Side-chain changes in a minibinder directed at a Pseudomonadota ATPase

The surface covered by the binder lay across two acidic loops and a neighbouring helix of the target, an ATPase from Pseudomonadota. The sequence used may represent a single domain of that protein.

Target sequence: MTTITHATIVMERTYNAAPARVFHAWEDRKARERWQAPDETIQIRYEDADFRQGGRDVARCIEADGAEFLATVYYLEIRRDQRIVFTEAVAQRNANVSAALISVELSSVKTGTLQRVTMQIASFDESGMEKGYEHGWGMALDNLAKEFEQ

The starting design was a minibinder of 72 residues: SLEDELPLLEDFLERLLRNADGSPSKREYIAYRTEMFVERALERLGIDDVDVDVEVTVRGGKLVVEIRIRRR

Backbone model:
């Protein structure tokens, strides 16, 4: 059966850093290669990176057993230190397994930055990618906090 | 072969579990990743008639990963 399933996932984190520092961690390709990898068995490599409104990223996610995913990102709206909105299409074995609209909102709070990430996900052909978004991005957003530790 | 895959699984788990805490969300992540790794290993071995179930628990402050493979 060929179907598209949909999910909306919202994740919030508070970081002990000003919005500009948190925004920079999303802006910087090398930072993204560090924090977006959920654990040591996954390597993320950006083959193309163009962080601007209308820009495109191409990243490979390489797992310890050689499994690969290709993520293609298009940035739809970027407001410095406040908002990043982008699409992400994920492919494996030359077939799309998911597409998502991802919205990142940063706001100043007493202890630093409140970040809200909303992911509106289309998962193709019962791929189960909703779990991958929830688990993988959850770990990545926890890793993002490490970028602000001295 | 199975002899080739077991060391790879051991190395994978060692790295996956490094610095992991036993929180419910991290246990679910570990179970998810382990299930995918084992399923791919079985595929490489040509085994496609089994179900894989992974459970992660905390015992004595350590993460315990249990992998059960059952014929479908």
């Amino acid at each position: 059966m060929t179907t598209i399933t949909h999910a909306t996932i919202v994740m919030e984190r508070t970081y002990n850093a000003a919005p500009a520092r948190v925004f920079h961690a999303w802006e910087d390709r090398k930072a993204r290669e560090r924090w977006q990898a959920p654990d040591e068995t996954i390597q993320i490599r950006y083959e193309d990176a163009d962080f601007r409104q209308g820009g495109r990223d191409v990243a490979r996610c390489i797992e310890a057993d050689g499994a690969e995913f290709l993520a293609t990102v298009y940035y739809l709206e970027i407001r410095r230190d406040q908002r990043i909105v982008f699409t992400e299409a994920v492919a494996q074995r030359n077939a799309n397994v998911s597409a998502a609209l991802i919205s990142v909102e940063l706001s100043s709070v007493k202890t630093g930055t409140l970040q809200r990430v909303t992911m509106q996900i289309a998962s193709f052909d019962e791929s189960g990618m909703e779990k991958g978004y929830e688990h993988g991005w959850g770990m990545a957003l926890d890793n993002l906090a490490k970028e602000f530790e001295q | 072969s199975l002899e080739d895959e077991l060391p790879l699984l051991e190395d994978f788990l060692e790295r996956l579990l490094r610095n992991a805490d036993g929180s419910p969300s991290k246990r679910e992540y570990i179970a998810y990743r382990t299930e995918m790794f084992v399923e791919r290993a079985l595929e490489r071995l040509g085994i496609d008639d089994v179900d894989v179930d992974v459970e992660v628990t905390v015992r004595g402050g350590k993460l315990v990963v249990e992998i059960r493979i059952r014929r479908r």

All structures and effects reported here were predicted computationally and, though plausible, have not been checked by experiment. Each variant was made from, and compared with, the working design, meaning the best one so far. Mutations were always in the binder, and target residues are identified as such.

The first variant, R to A at position 18 with E to K at position 28, was expected to bind about as well as the starting design. In the binder's loop, alanine gave up a salt bridge to target E40, while K28, in the second helix, settled against target H135. Either both changes mattered little or they offset each other, and neither was kept.

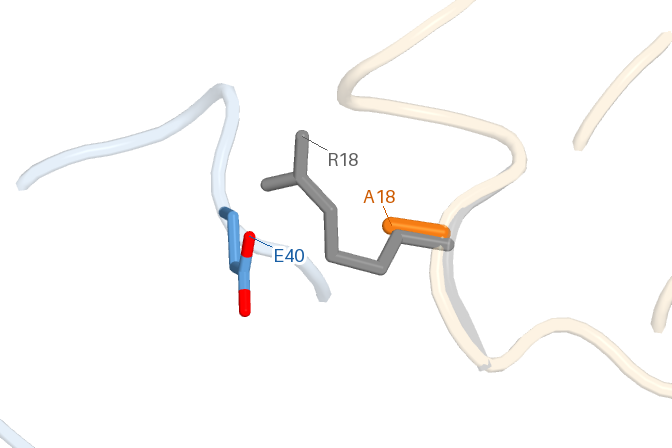
R to A at position 18 beside target E40, with the old side chain gray, the new one orange and target residues blue. Dashes in these pictures mark polar contacts in a single prediction; some don't hold up in repeat predictions, and the text doesn't count them.

Combining R to G at position 18 with R to M at position 40 gave an expected weaker binder. Glycine lost touch with target E40, and methionine, on the second helix, could not reproduce the salt bridges from R40 to target E63 and D65. Since losing R18 had just been tolerated, position 40 was the likelier cause, although glycine may also have loosened the loop.

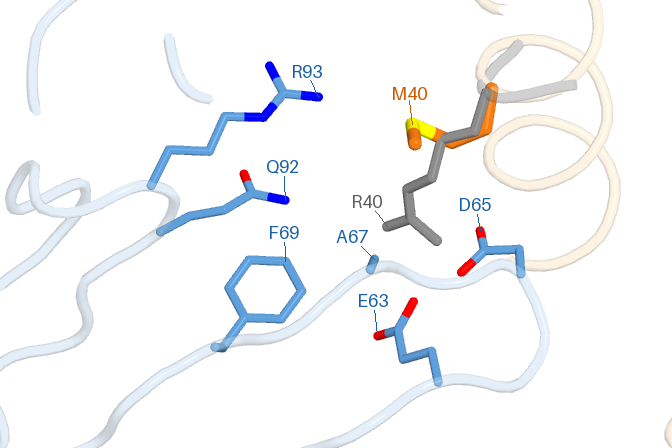
R to M at position 40, with target E63, D65, A67 and R93.

With Y to L at position 29 and R to M at position 40, a much weaker binder was expected. Y29, on the second helix, had lain against target P38, D39, H135 and M139 and hydrogen bonded to D39. Leucine has neither the ring nor the hydroxyl, which probably compounded the loss of R40, but the variant could not be placed reliably on the target.

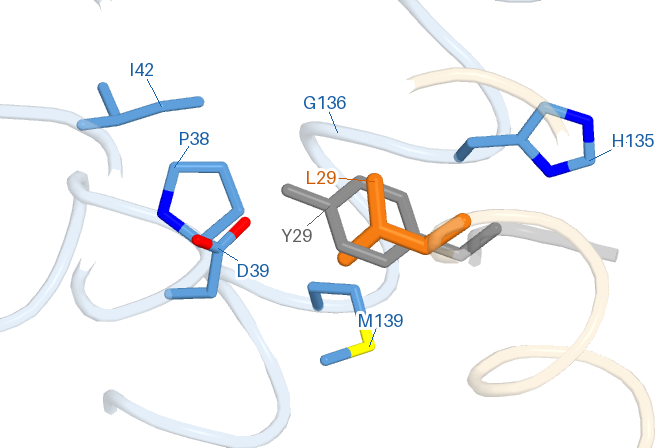
Y to L at position 29, overlaid on the earlier pose, with target P38, D39, H135 and M139.

R to F at position 15 and R to E at position 33 were also expected to weaken binding greatly, and left the binding mode uncertain. R15, in the first helix, had rested on target T41, while R33 had formed salt bridges with target D39 and E63. A glutamate between those acids would presumably be repelled.

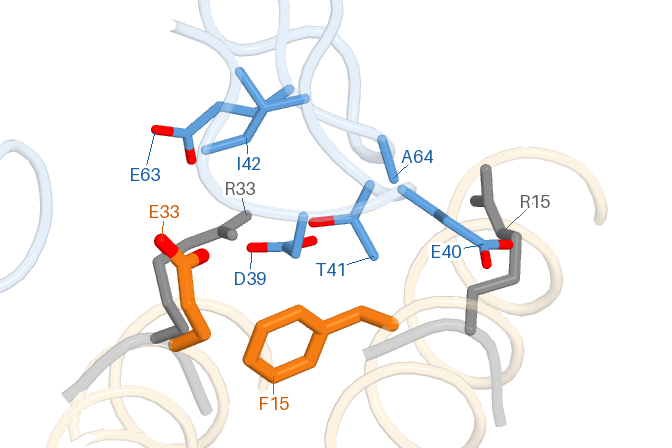
R to E at position 33 and R to F at position 15, overlaid on the earlier pose, with target D39, T41 and E63.

F to M at position 12, paired with E to A at position 28, left expected binding essentially unchanged and was not adopted. M12, in the first helix, preserved the contact with target T41 and also reached A64. Alanine, like the glutamate before it, only grazed target H135, suggesting that E28 contributed little.

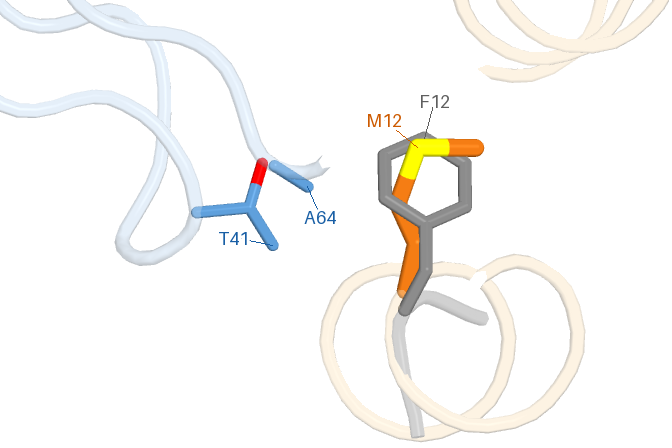
F to M at position 12, with target T41 and A64.

The variant carrying F to Y at position 12 and R to L at position 18 was expected to be a weaker binder. Tyrosine touched target T41 and A64, and leucine stayed against target E40 without the salt bridge. Similar contact changes had been harmless before, so they did not readily explain the decline.

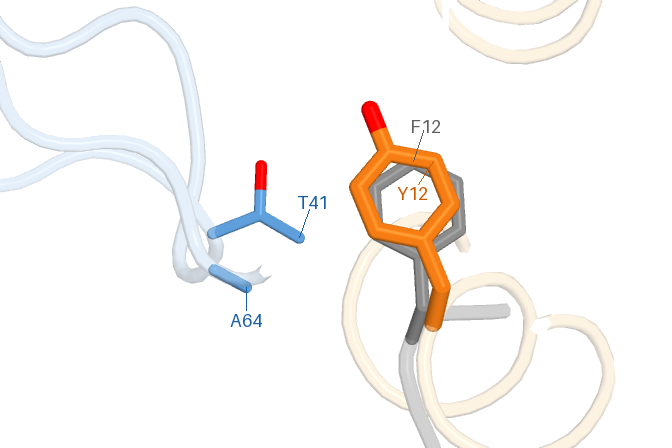
F to Y at position 12, with target T41 and A64.

For F to L at position 12 with E to R at position 43, no appreciable change in binding was expected. Leucine maintained the contact with target T41. On the second helix, E43 had made a salt bridge to target R93, which R43 lost, so that pairing appeared dispensable. The starting sequence remained the working design.

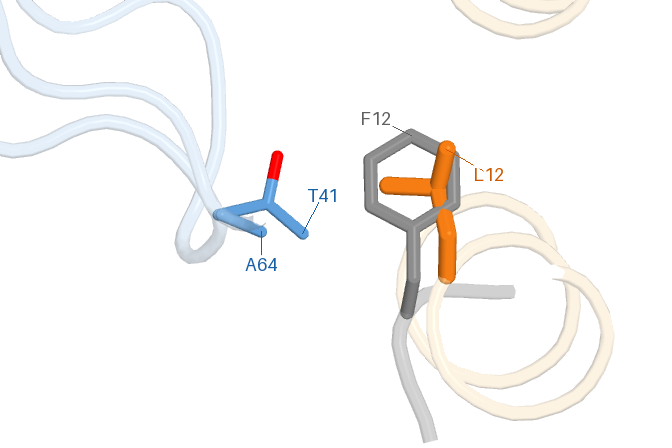
F to L at position 12, with target T41 and A64.

A weaker binder was expected from Y to R at position 29 with E to D at position 43. Aspartate retained the bridge to target R93. Arginine still reached target H135 and M139 but no longer engaged P38 or D39, which suggested that the value of tyrosine lay in spanning the target's helix and loop together.

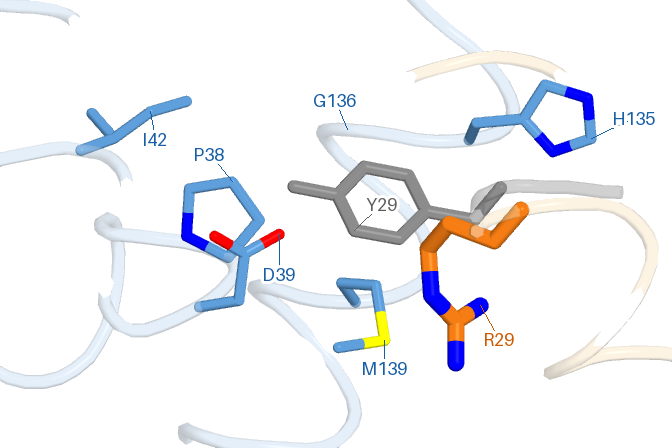
Y to R at position 29, with target P38, D39, H135 and M139.

S to R at position 25 and E to K at position 35 produced an expected stronger binder, which became the working design. Serine had made no stable contact, whereas R25 extended from the second helix to lie on target M139 and pair with D142, despite the nearby positive charge of target R13. Binder F37 and R44 also gained packing against target A64 and D65, respectively. Position 35 made no lasting contact in either form, so R25 was the more plausible source of the gain, though it was not tested alone.

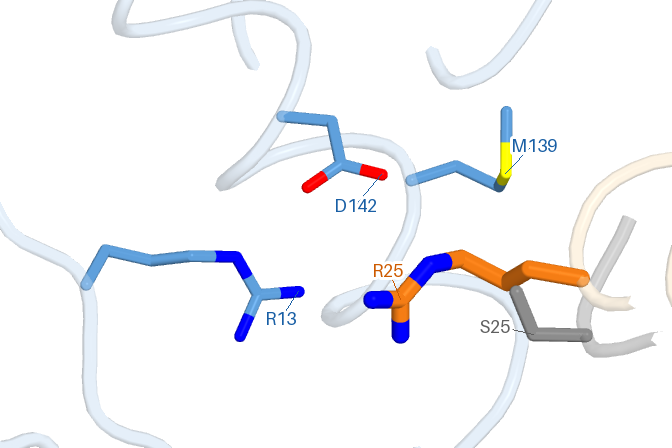
S to R at position 25, with target R13, M139 and D142.

On this background, F to L at position 12 with E to R at position 66 was expected to make a much weaker binder. Leucine still touched target T41, and position 66, on a binder strand, had no stable contact before or after. R25, however, moved from target D142 to E40, and R18 lost its bridge to that glutamate. The rearrangement may have been costly, but the contacts did not reveal its cause.

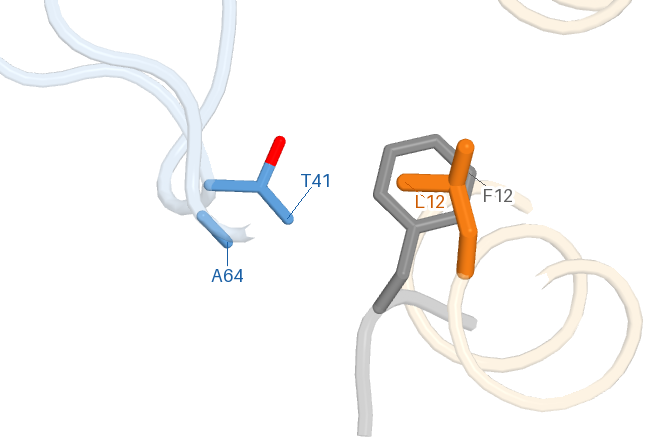
F to L at position 12, with target T41 and A64.

Expected binding also fell steeply with F to L at position 12 and R to S at position 15. Leucine stayed on target T41, but serine scarcely reached the loop, where R15 had packed on target T41 and hydrogen bonded to the backbone of E40. R25 again left target D142 for E40, and R18 lost its bridge. Binder K26 took over target D142, apparently without making up the difference.

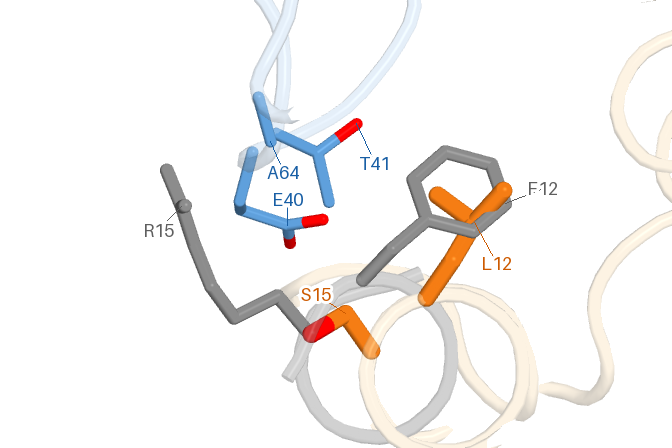
R to S at position 15 and F to L at position 12, with target E40, T41 and A64.

L to I at position 16 and R to H at position 40 gave what was expected to be a far weaker binder, with no dependable placement. L16, in the first helix, had touched target D39, and isoleucine may have suited that helix less well. Histidine, shorter than arginine and mostly uncharged, was unlikely to sustain the bridges to target E63 and D65.

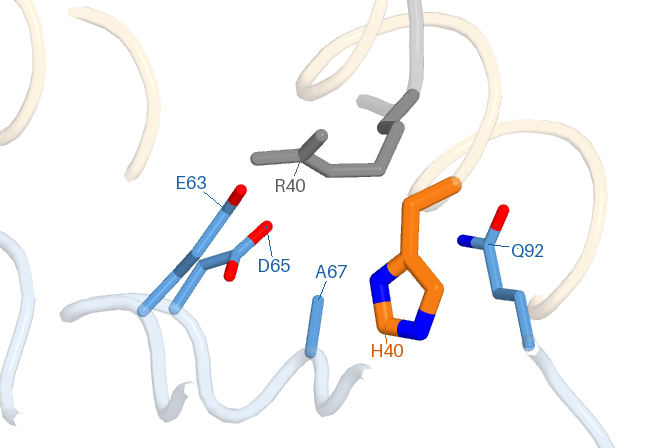
R to H at position 40, with target E63, D65, A67 and Q92.

The pairing of R to Y at position 15 with Y to E at position 32 was expected to bind far more weakly, and its orientation was unresolved. Y32, on the second helix, had covered target K131, G132 and H135 and hydrogen bonded to the G132 backbone. Glycine leaves a flat patch on a helix that probably suits a ring better than a carboxylate, though losing R15 may have contributed too.

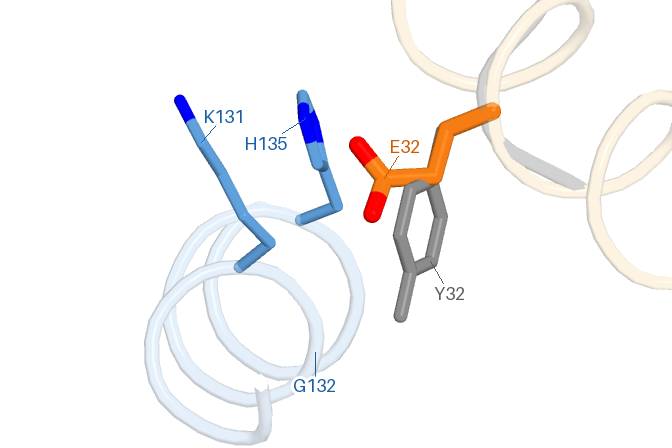
Y to E at position 32, overlaid on the earlier pose, with target K131, G132 and H135.

Much weaker binding was likewise expected from Y to D at position 32 and R to D at position 33. No convincing complex emerged, plausibly because the variant both removed the ring from the target helix and presented negative charge to target D39 and E63.

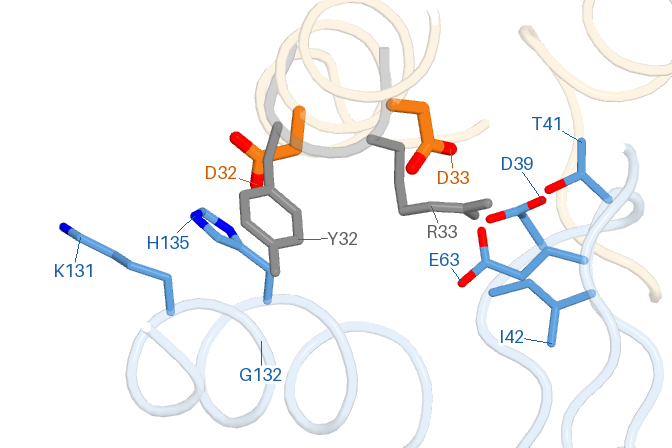
Y to D at position 32 and R to D at position 33, overlaid on the earlier pose, with target D39, E63, G132 and H135.

With R to D at position 33 and R to Y at position 40, the binder was expected to be far weaker and could not be positioned with confidence. These arginines had together paired with target D39, E63 and D65, and neither replacement offered a positive charge.

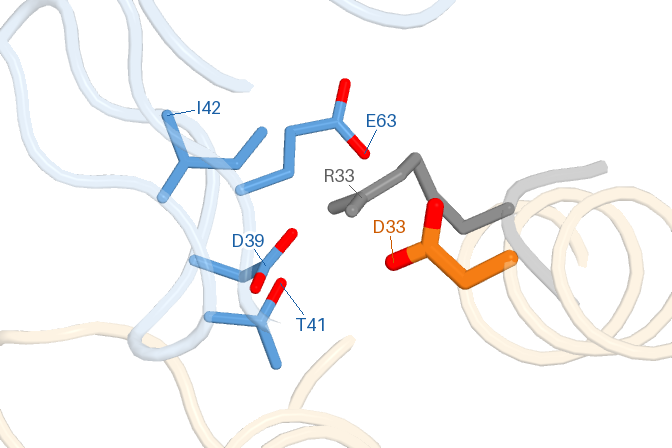
R to D at position 33, overlaid on the earlier pose, with target D39, T41, I42 and E63.

R to Y at position 18 and R to K at position 25 led to a large expected loss of binding. Tyrosine did not hold target E40, and lysine lay against target D39 instead of M139 and D142, the latter passing to binder K26. Charge alone may therefore not have sufficed at position 25, although the two mutations could not be separated.

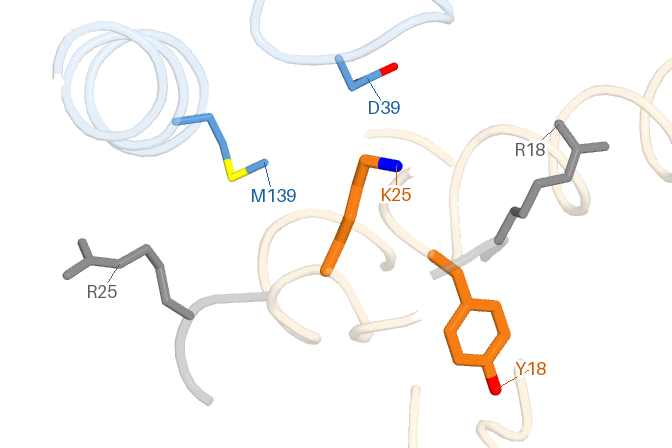
R to K at position 25 and R to Y at position 18, with the earlier binder overlaid on the new pose beside target D39 and M139.

The variant with R to L at position 18 and Y to W at position 32 was expected to be a much weaker binder. Tryptophan retained target G132 and H135 but lost K131 and the backbone hydrogen bond. Leucine only brushed target E40, and R25 switched to that residue from target D142. One reading was that R18 had helped keep R25 in place by occupying the competing acid.

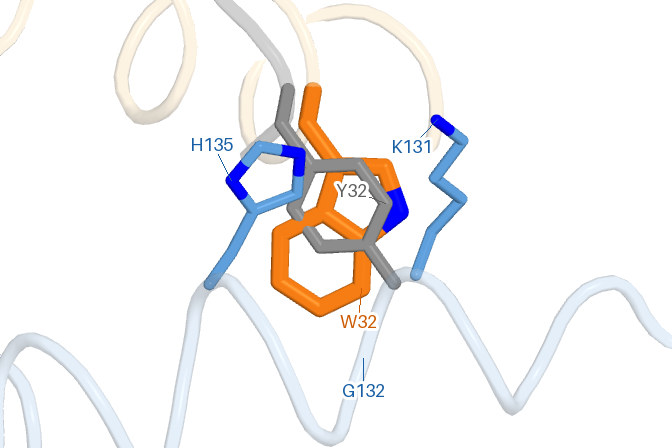
Y to W at position 32, with target K131, G132 and H135.

F to L at position 12 together with F to Y at position 37 was expected to give a stronger binder, and both mutations were carried forward. Leucine touched target A64 as well as T41. Y37, on the second helix, stayed against target D65 and hydrogen bonded to T41, while R33 gave up its own hydrogen bond to that threonine. As L12 had appeared earlier without benefit, the new hydroxyl was the likelier explanation, perhaps helped by the smaller leucine.

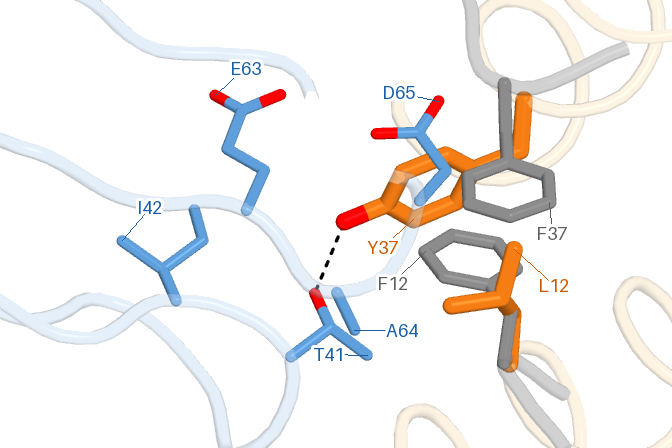
F to Y at position 37 and F to L at position 12, with target T41, A64 and D65.

For Y to L at position 32 with R to I at position 33, the expectation was a far weaker binder, and no trustworthy arrangement was obtained. The ring on target G132 and the charge facing target D39 and E63 were both removed. Aliphatic side chains seemed no more able to replace this pair than acidic ones.

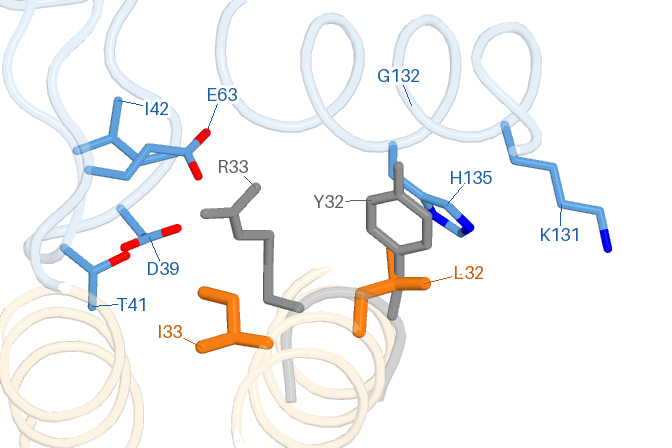
Y to L at position 32 and R to I at position 33, overlaid on the earlier pose, with target D39, E63, G132 and H135.

The best design overall thus carried L12, R25, K35 and Y37. Its interface was modelled with confidence, and it was expected to be a much stronger binder than the starting design.

Final sequence: SLEDELPLLEDLLERLLRNADGSPRKREYIAYRTKMYVERALERLGIDDVDVDVEVTVRGGKLVVEIRIRRR

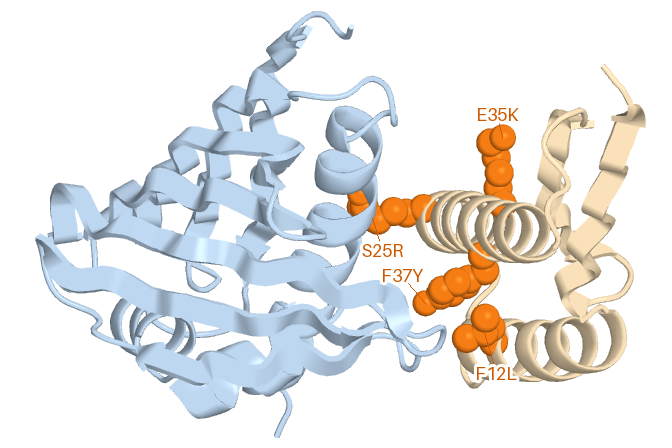
The final complex, with the target pale blue, the binder pale orange and side chains that differ from the start as orange spheres.

Taken together, the predictions favored a binder that met this target's acids with arginines: R33 at target D39 and E63, R40 at target E63 and D65, and R25 at target D142, supported by R15 and R18 at target E40. They favored tyrosines where packing could be combined with hydrogen bonding, with Y29 between the target's loop and helix, Y32 over target G132 and Y37 beside target T41. Positions 28 and 43 appeared permissive, while position 12 accepted leucine or methionine in some combinations. Although paired mutations left individual effects uncertain, the changes to avoid were acidic or aliphatic replacements at positions 32 and 33, loss of the ring at 29 or the charge at 40, and any that drew R25 away from target D142.